# Binder variants against maltose O-acetyltransferase

The target is maltose O-acetyltransferase from Lactobacillaceae.

Target sequence: MLPDKLQNQIIDQNQRLIQHLNSGQHTQAEVRQLVGEITGQTIDDSVEIRLPFYSDYGRNLKIGREVFINSNAMMVDLGGITIADHALIGPGAYLISVNHYLDVDKRRGVTLKPVHIGKNAWIGARAVVLPGVSVGENTVVAAGAVVSKNVAANTVVAGVPAKVIKILENHKEEI

Starting minibinder sequence: SDDFTPIEQEMSAEFLADVIDFFGSGNQDWDAMREREAELREEFGIEDTEELAEFREQLISAIAYVHSR

Folding the sequences together gives this model.
Amino acid sequence: MLPDKLQNQIIDQNQRLIQHLNSGQHTQAEVRQLVGEITGQTIDDSVEIRLPFYSDYGRNLKIGREVFINSNAMMVDLGGITIADHALIGPGAYLISVNHYLDVDKRRGVTLKPVHIGKNAWIGARAVVLPGVSVGENTVVAAGAVVSKNVAANTVVAGVPAKVIKILENHKEEI
Amino acid sequence: SDDFTPIEQEMSAEFLADVIDFFGSGNQDWDAMREREAELREEFGIEDTEELAEFREQLISAIAYVHSR
């Protein structure tokens, strides 16, 4: 499936907004305002986004409160990306919600599978989260990992493809 | 679906680096990357499996899309 003409216009406009965002100097308040234009949402004042920042569509990216996004993050958000409250996105991370079809006769089309980054999850430097993956609350994705399947809350996952290497214990502050 | 063995993970990490470099340079020849993974499997002594094939195709497709723009 190819994007329709309206989606292409949105993609083209987003490319111009991204280029503007990544040029010159901006305060964090200005960055939040520009990302607000990119995403079509009001970005909470608690959010910090380091530059450069990349998205292919913009309008299908949702960013929660207290989110930190480090430099060179790539958001392929045409298929949807949610980043829940308190999540940390490491430098150079790829969050990818789109594939091309594997069938060569359909190659020019795309499949859309949303990505969800759970509350307080930590996506390590240069990690890749593949289409359709949900990363559970509080989970740590180690640097360089490729997450190809849903990951439960309260774990640490590592490797290519990632697998669980540790279970995090419950937070003691509630007792 | 099934966990990769440590040697399969080691090969897959090397494959990831090659995939990123290849598509990041502007190449879109998916068969070249399939052939590259086959070379790595031979080098590492790894037989192909459904799990490896699924992962290789998913990775190629997603990274190729990122760089097809």
């Amino acid at each position: 499936m190819l994007p329709d003409k309206l989606q292409n216009q949105i993609i083209d406009q987003n490319q111009r907004l991204i280029q503007h965002l990544n040029s010159g100097q901006h305060t964090q308040a200005e960055v939040r305002q520009l990302v607000g234009e990119i995403t079509g949402q009001t970005i909470d004042d608690s959010v910090e986004i380091r530059l450069p920042f990349y998205s292919d569509y913009g309008r299908n990216l949702k960013i929660g409160r207290e989110v930190f996004i480090n430099s060179n993050a790539m958001m392929v958000d045409l298929g949807g990306i949610t980043i829940a409250d308190h999540a940390l996105i490491g430098p150079g991370a790829y969050l990818i919600s789109v594939n091309h079809y594997l069938d060569v006769d359909k190659r020019r089309g795309v499949t859309l599978k949303p990505v969800h980054i759970g509350k307080n999850a930590w996506i390590g430097a240069r990690a890749v989260v593949l289409p359709g993956v949900s990363v559970g609350e509080n989970t740590v994705v180690a640097a360089g990992a490729v997450v190809s399947k849903n990951v439960a809350a309260n774990t640490v996952v590592a490797g290519v493809p990632a697998k669980v290497i540790k279970i995090l214990e419950n937070h003691k502050e509630e007792i | 679906s099934d966990d990769f063995t440590p040697i399969e993970q080691e090969m897959s990490a090397e494959f990831l680096a090659d995939v990123i470099d290849f598509f990041g340079s502007g190449n879109q020849d998916w068969d070249a990357m399939r052939e590259r993974e086959a070379e790595l499997r031979e080098e590492f002594g790894i037989e192909d499996t459904e799990e490896l094939a699924e992962f290789r195709e998913q990775l190629i497709s997603a990274i190729a899309y990122v760089h097809s723009r």

All structures and binding effects described here are computed predictions, not measurements.

## 1. S61G

The S61G variant shows a gain in predicted affinity over the starting design. Binder Ser61, in helix 3, lies against target Asn99 and hydrogen-bonds to it and to the backbone of target His100. Glycine only grazes these residues, but the backbone of binder Ala62 gains a hydrogen bond to Asn99. Removing the side chain may let the helix settle more favorably against this target strand. The variant becomes the baseline.

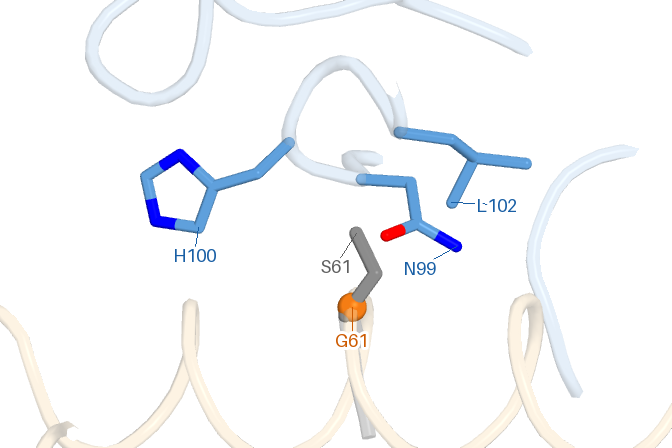
S61G beside target Asn99, His100 and Leu102, with the old side chain in gray, the new residue in orange and the target in blue. Throughout, dashed lines are the polar contacts of just the one model drawn; the text counts only contacts that most of the models share.

## 2. A62I

Predicted binding strength for the A62I variant is lower than for the baseline. Like alanine, binder Ile62 meets target Ile96 and Pro131, but it rests against Asn99 without the backbone hydrogen bond. Binder Gln58 also loses its backbone bond to Asn99, while binder Phe55 and Tyr65 part from target Ser148 and Val110, respectively. The branched side chain probably displaces helix 3, at a cost that a new hydrogen bond from binder His67 to target Tyr94 does not cover. Ala62 stays.

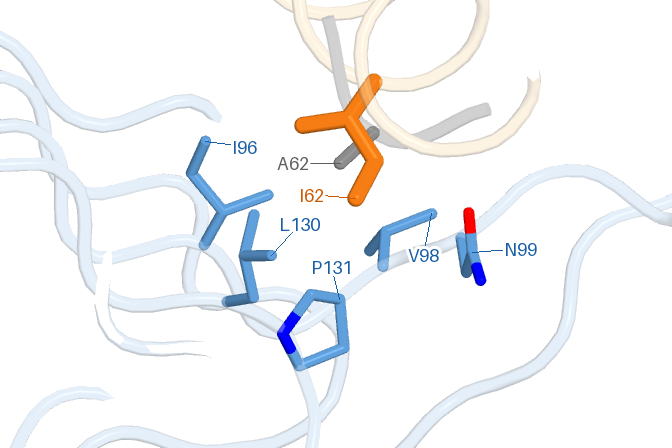
A62I among target Ile96, Val98, Asn99, Leu130 and Pro131.

## 3. F4R

Modelled binding after F4R is weaker. Binder Phe4, in the N-terminal loop, rests on target Pro161 and forms a backbone hydrogen bond to target Lys163. Arginine gives up both and brings a positive charge near the lysine, which also loses its contact with binder Gln9. Charge repulsion and lost nonpolar packing are the likely causes, and the edit is dropped.

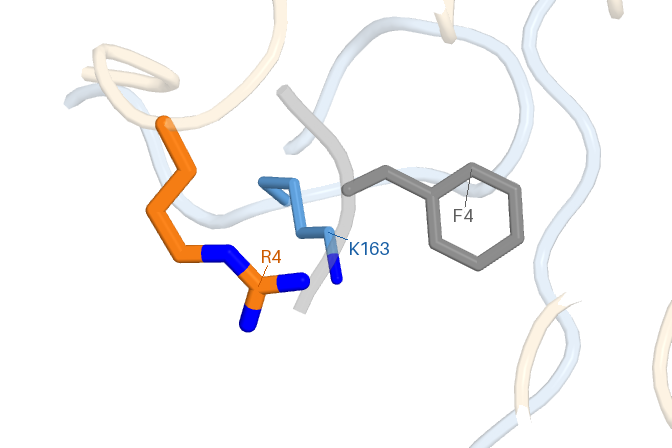
F4R near target Lys163, with the old binder superposed on the new pose.

## 4. F4I

For binding to the target, F4I is predicted to be inconsequential. Isoleucine preserves both the contact with target Pro161 and the backbone bond to target Lys163. A salt bridge also appears between binder Glu51 and target Lys149, with no net benefit. Together with F4R, this suggests that position 4 needs a hydrophobic side chain but not necessarily a ring. The baseline keeps Phe4.

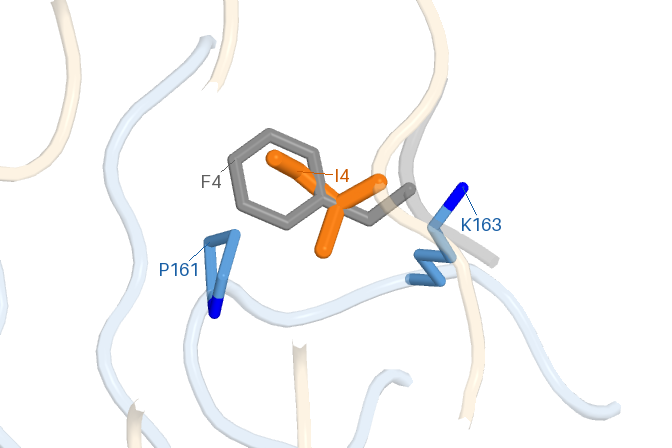
F4I beside target Pro161 and Lys163.

## 5. T5Q

The T5Q variant is at parity with the baseline in predicted affinity. Neither threonine nor glutamine makes a lasting target contact from this binder loop position, which may explain why the polar exchange is tolerated. Binder Trp30 picks up a contact with target Leu102, to no evident effect. The edit is not carried forward.

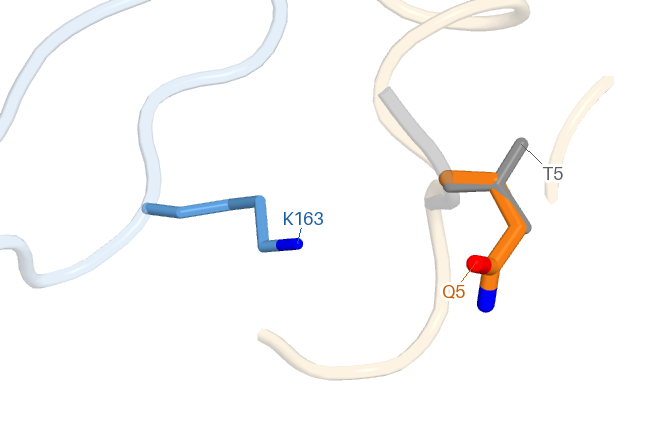
T5Q, with target Lys163 also drawn.

## 6. A13N

Computed binding strength for the A13N variant is level with the baseline. Binder residue 13, in helix 1, leans on target Val160 as either alanine or asparagine. There appears to be room for a modestly larger side chain, although a polar amide has little to offer a valine. Ala13 is retained.

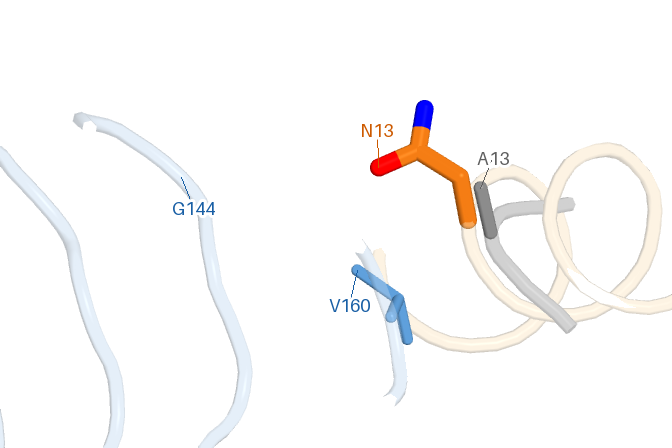
A13N with target Gly144 and Val160.

## 7. Q9Y+G61Y

Predicted binding after Q9Y+G61Y is far weaker. In the baseline, binder Gln9 in helix 1 hydrogen-bonds to the backbone of target Pro161 and lies along Lys163, while binder Gly61 skims target Asn99 and His100. The variant cannot be placed reliably on the target, so its contacts are unknown. Tyrosine could disrupt the bond at position 9 or crowd the interface at position 61, but this step does not separate the two. Neither edit is kept.

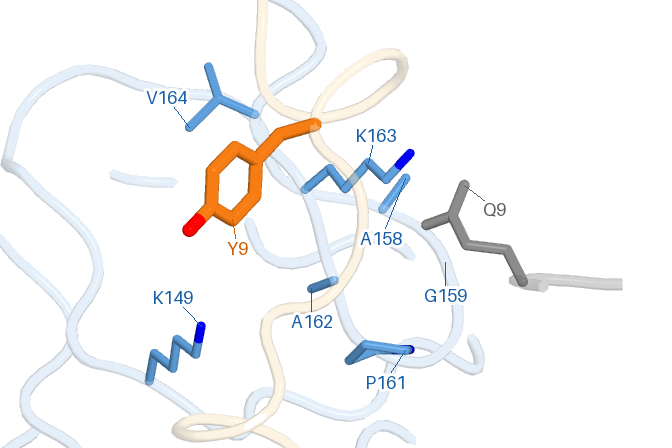
Q9Y overlaid on the earlier design's pose, with target residues including Lys149, Gly159, Pro161 and Lys163.

## 8. D2T

D2T is expected to make little difference to binding. Binder residue 2, in the N-terminal loop, has no persistent target partner before or after the edit, so its charge appears unimportant. Neighboring binder Asp3 comes to rest against target Lys163 without altering the outcome. The baseline is unchanged.

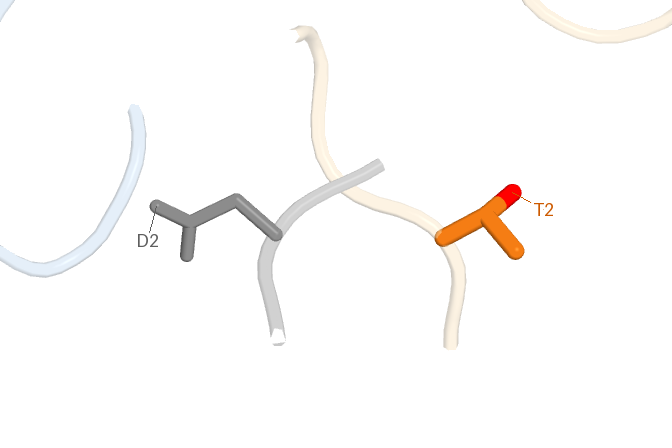
D2T with the old binder superposed on the new pose and no target residue near enough to draw.

## 9. R69E

The R69E variant roughly matches the baseline in predicted affinity. Arg69, the binder's C-terminal residue, touches target Asp56, and glutamate puts a negative charge beside that acid. The contacts do not explain why this goes unpenalized, although a mobile, solvent-exposed chain end could soften the repulsion. Arg69 remains.

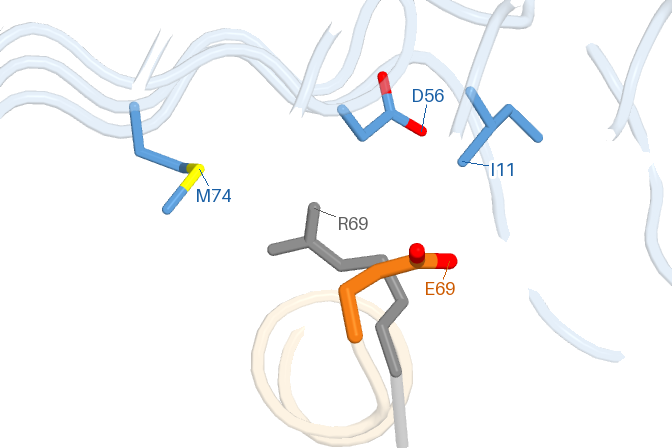
R69E with target Ile11, Asp56 and Met74.

## 10. D21E

Modelled binding strength for the D21E variant is higher than for the baseline. Binder residue 21, in helix 1, does not steadily engage the target in either form, so the contacts offer no explanation. Glutamate keeps the charge and generally suits a helix better than aspartate, which may stabilize the binder's own fold. The edit joins S61G in the baseline.

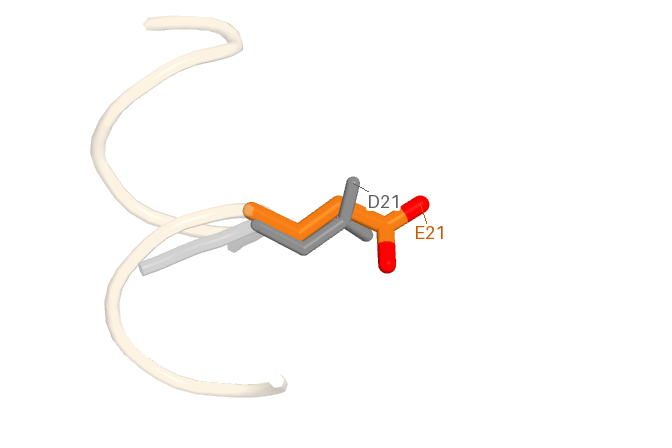
D21E, with no target residue close enough to be shown.

## 11. A13F

Computed binding after A13F is much weaker. Binder Phe13 still meets target Val160, but the backbone hydrogen bond between binder Phe4 and target Lys163 disappears. Since asparagine is tolerated here, the likely problem is size: a rigid ring may not fit without shifting helix 1 and the preceding loop, even though its partner is hydrophobic. The edit is discarded.

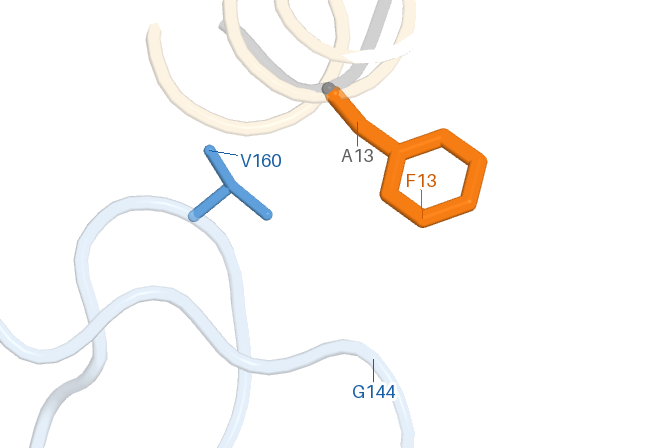
A13F with target Gly144 and Val160.

## 12. L16A

For binding to the target, L16A is predicted to be beneficial. Binder Leu16, in helix 1, presses against target Val146 and Val160, which alanine scarcely reaches. The added contacts lie in helix 3, where binder Val66 meets target Val76 and binder His67 hydrogen-bonds to target Tyr94. Leucine may act as a spacer whose removal lets that helix seat better. L16A enters the baseline.

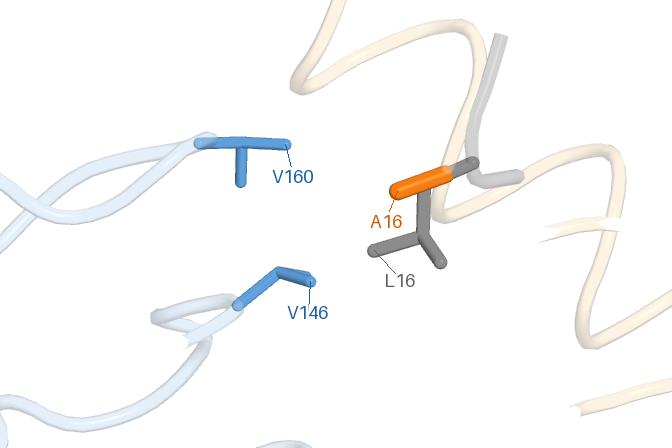
L16A opposite target Val146 and Val160.

## 13. Q9S

The Q9S variant shows a large loss of predicted affinity. Binder Gln9 hydrogen-bonds to the backbone of target Pro161 and lies against Lys163, whereas serine makes only glancing contact with target Val160, Pro161 and Lys163. Serine is also polar, but is apparently too short to form the bond. Loss of this glutamine may therefore have contributed to the Q9Y+G61Y result as well. Gln9 stays.

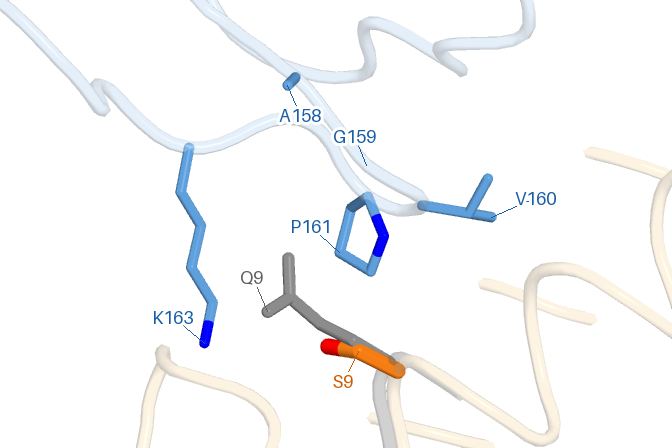
Q9S beside target Ala158, Gly159, Val160, Pro161 and Lys163.

## 14. Q58L+V66A

Predicted binding strength for the Q58L+V66A variant is higher than for the baseline. Both edits lie in binder helix 3. Leu58 lacks the backbone hydrogen bond that Gln58 makes to target Asn99, but stays against target Leu130 and gives it a nonpolar partner. Binder Val66 touches target Met74, Val76, Tyr94 and Ile96, of which alanine retains only Tyr94.

Elsewhere, binder Ala16, Ile20 and Ile63 gain contacts with target Val160, Tyr94 and Val128, respectively, while binder Ala62 leaves target Pro131. The helices seem to resettle and spread their hydrophobic packing, although neither edit can be credited alone. Both are carried forward.

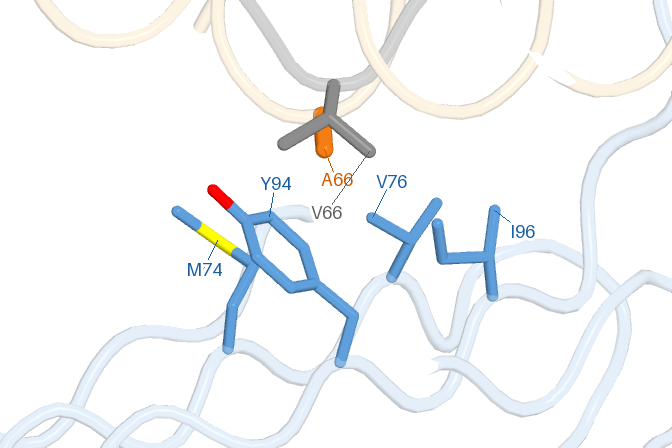
V66A among target Met74, Val76, Tyr94 and Ile96.

## 15. S12G+W30E

Binding after S12G+W30E is predicted to be far weaker. In the baseline, binder Ser12 in helix 1 sits against target Val160, and binder Trp30 in helix 2 rests on target His100. No dependable bound arrangement emerges for the variant. Glycine may loosen helix 1, and glutamate cannot supply tryptophan's broad aromatic surface, but their separate effects are unresolved. Neither edit is adopted.

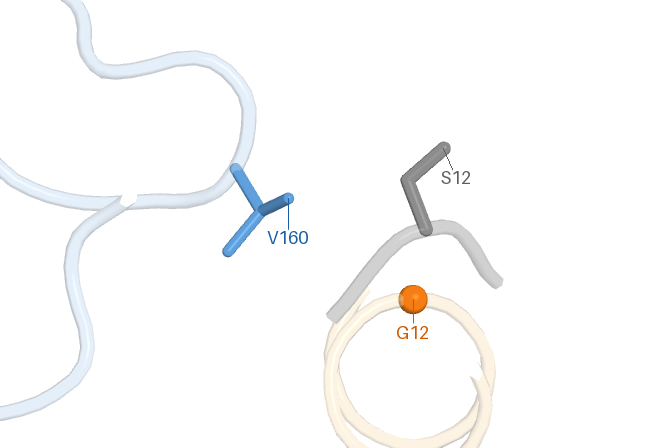
S12G overlaid on the earlier design's pose, next to target Val160.

## Best design and target preferences

The best design in the series carries L16A+D21E+Q58L+S61G+V66A. Its predicted binding is far stronger than that of the starting design, and its interface is modelled with confidence.

Final sequence: SDDFTPIEQEMSAEFAADVIEFFGSGNQDWDAMREREAELREEFGIEDTEELAEFRELLIGAIAYAHSR

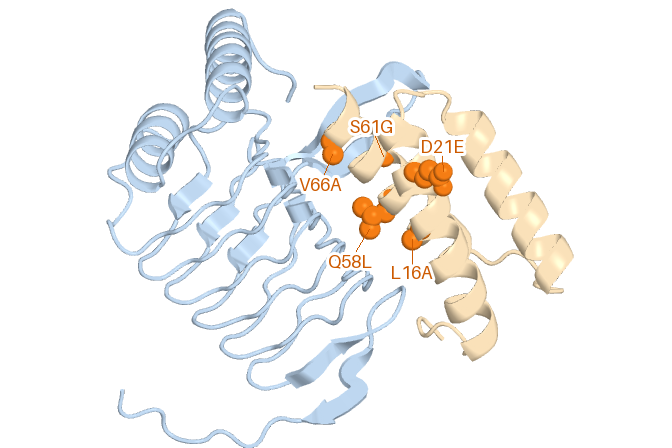
The final complex, with the target in pale blue, the binder in pale orange and side chains that differ from the start as orange spheres.

The predictions favor a largely hydrophobic interface built around binder helix 3. Binder Phe55 covers target Val146, Ser148, Val160 and Pro161, and binder Tyr65 covers target Val76, Val98 and Val110. Binder Ile20, Ile63 and His67 gather around target Tyr94, and binder Trp30 meets target His100. None of these positions is varied alone, so their roles are inferred from the modelled contacts.

Near target Pro161 and Lys163, the predictions favor a hydrophobic side chain, Phe or Ile, at binder position 4, and a glutamine at 9 that can reach the target backbone. Small residues are preferred at several other binder positions: alanine at 13 (where asparagine is tolerated), 16 and 62, and glycine at 61. Leu58 and Ala66 are favored as a pair, and glutamate is preferred to aspartate at 21, away from the contacts.

The changes to avoid are a positive charge at binder position 4, a shortened side chain at 9, a large ring at 13, branched bulk at 62, and the combinations Q9Y+G61Y and S12G+W30E.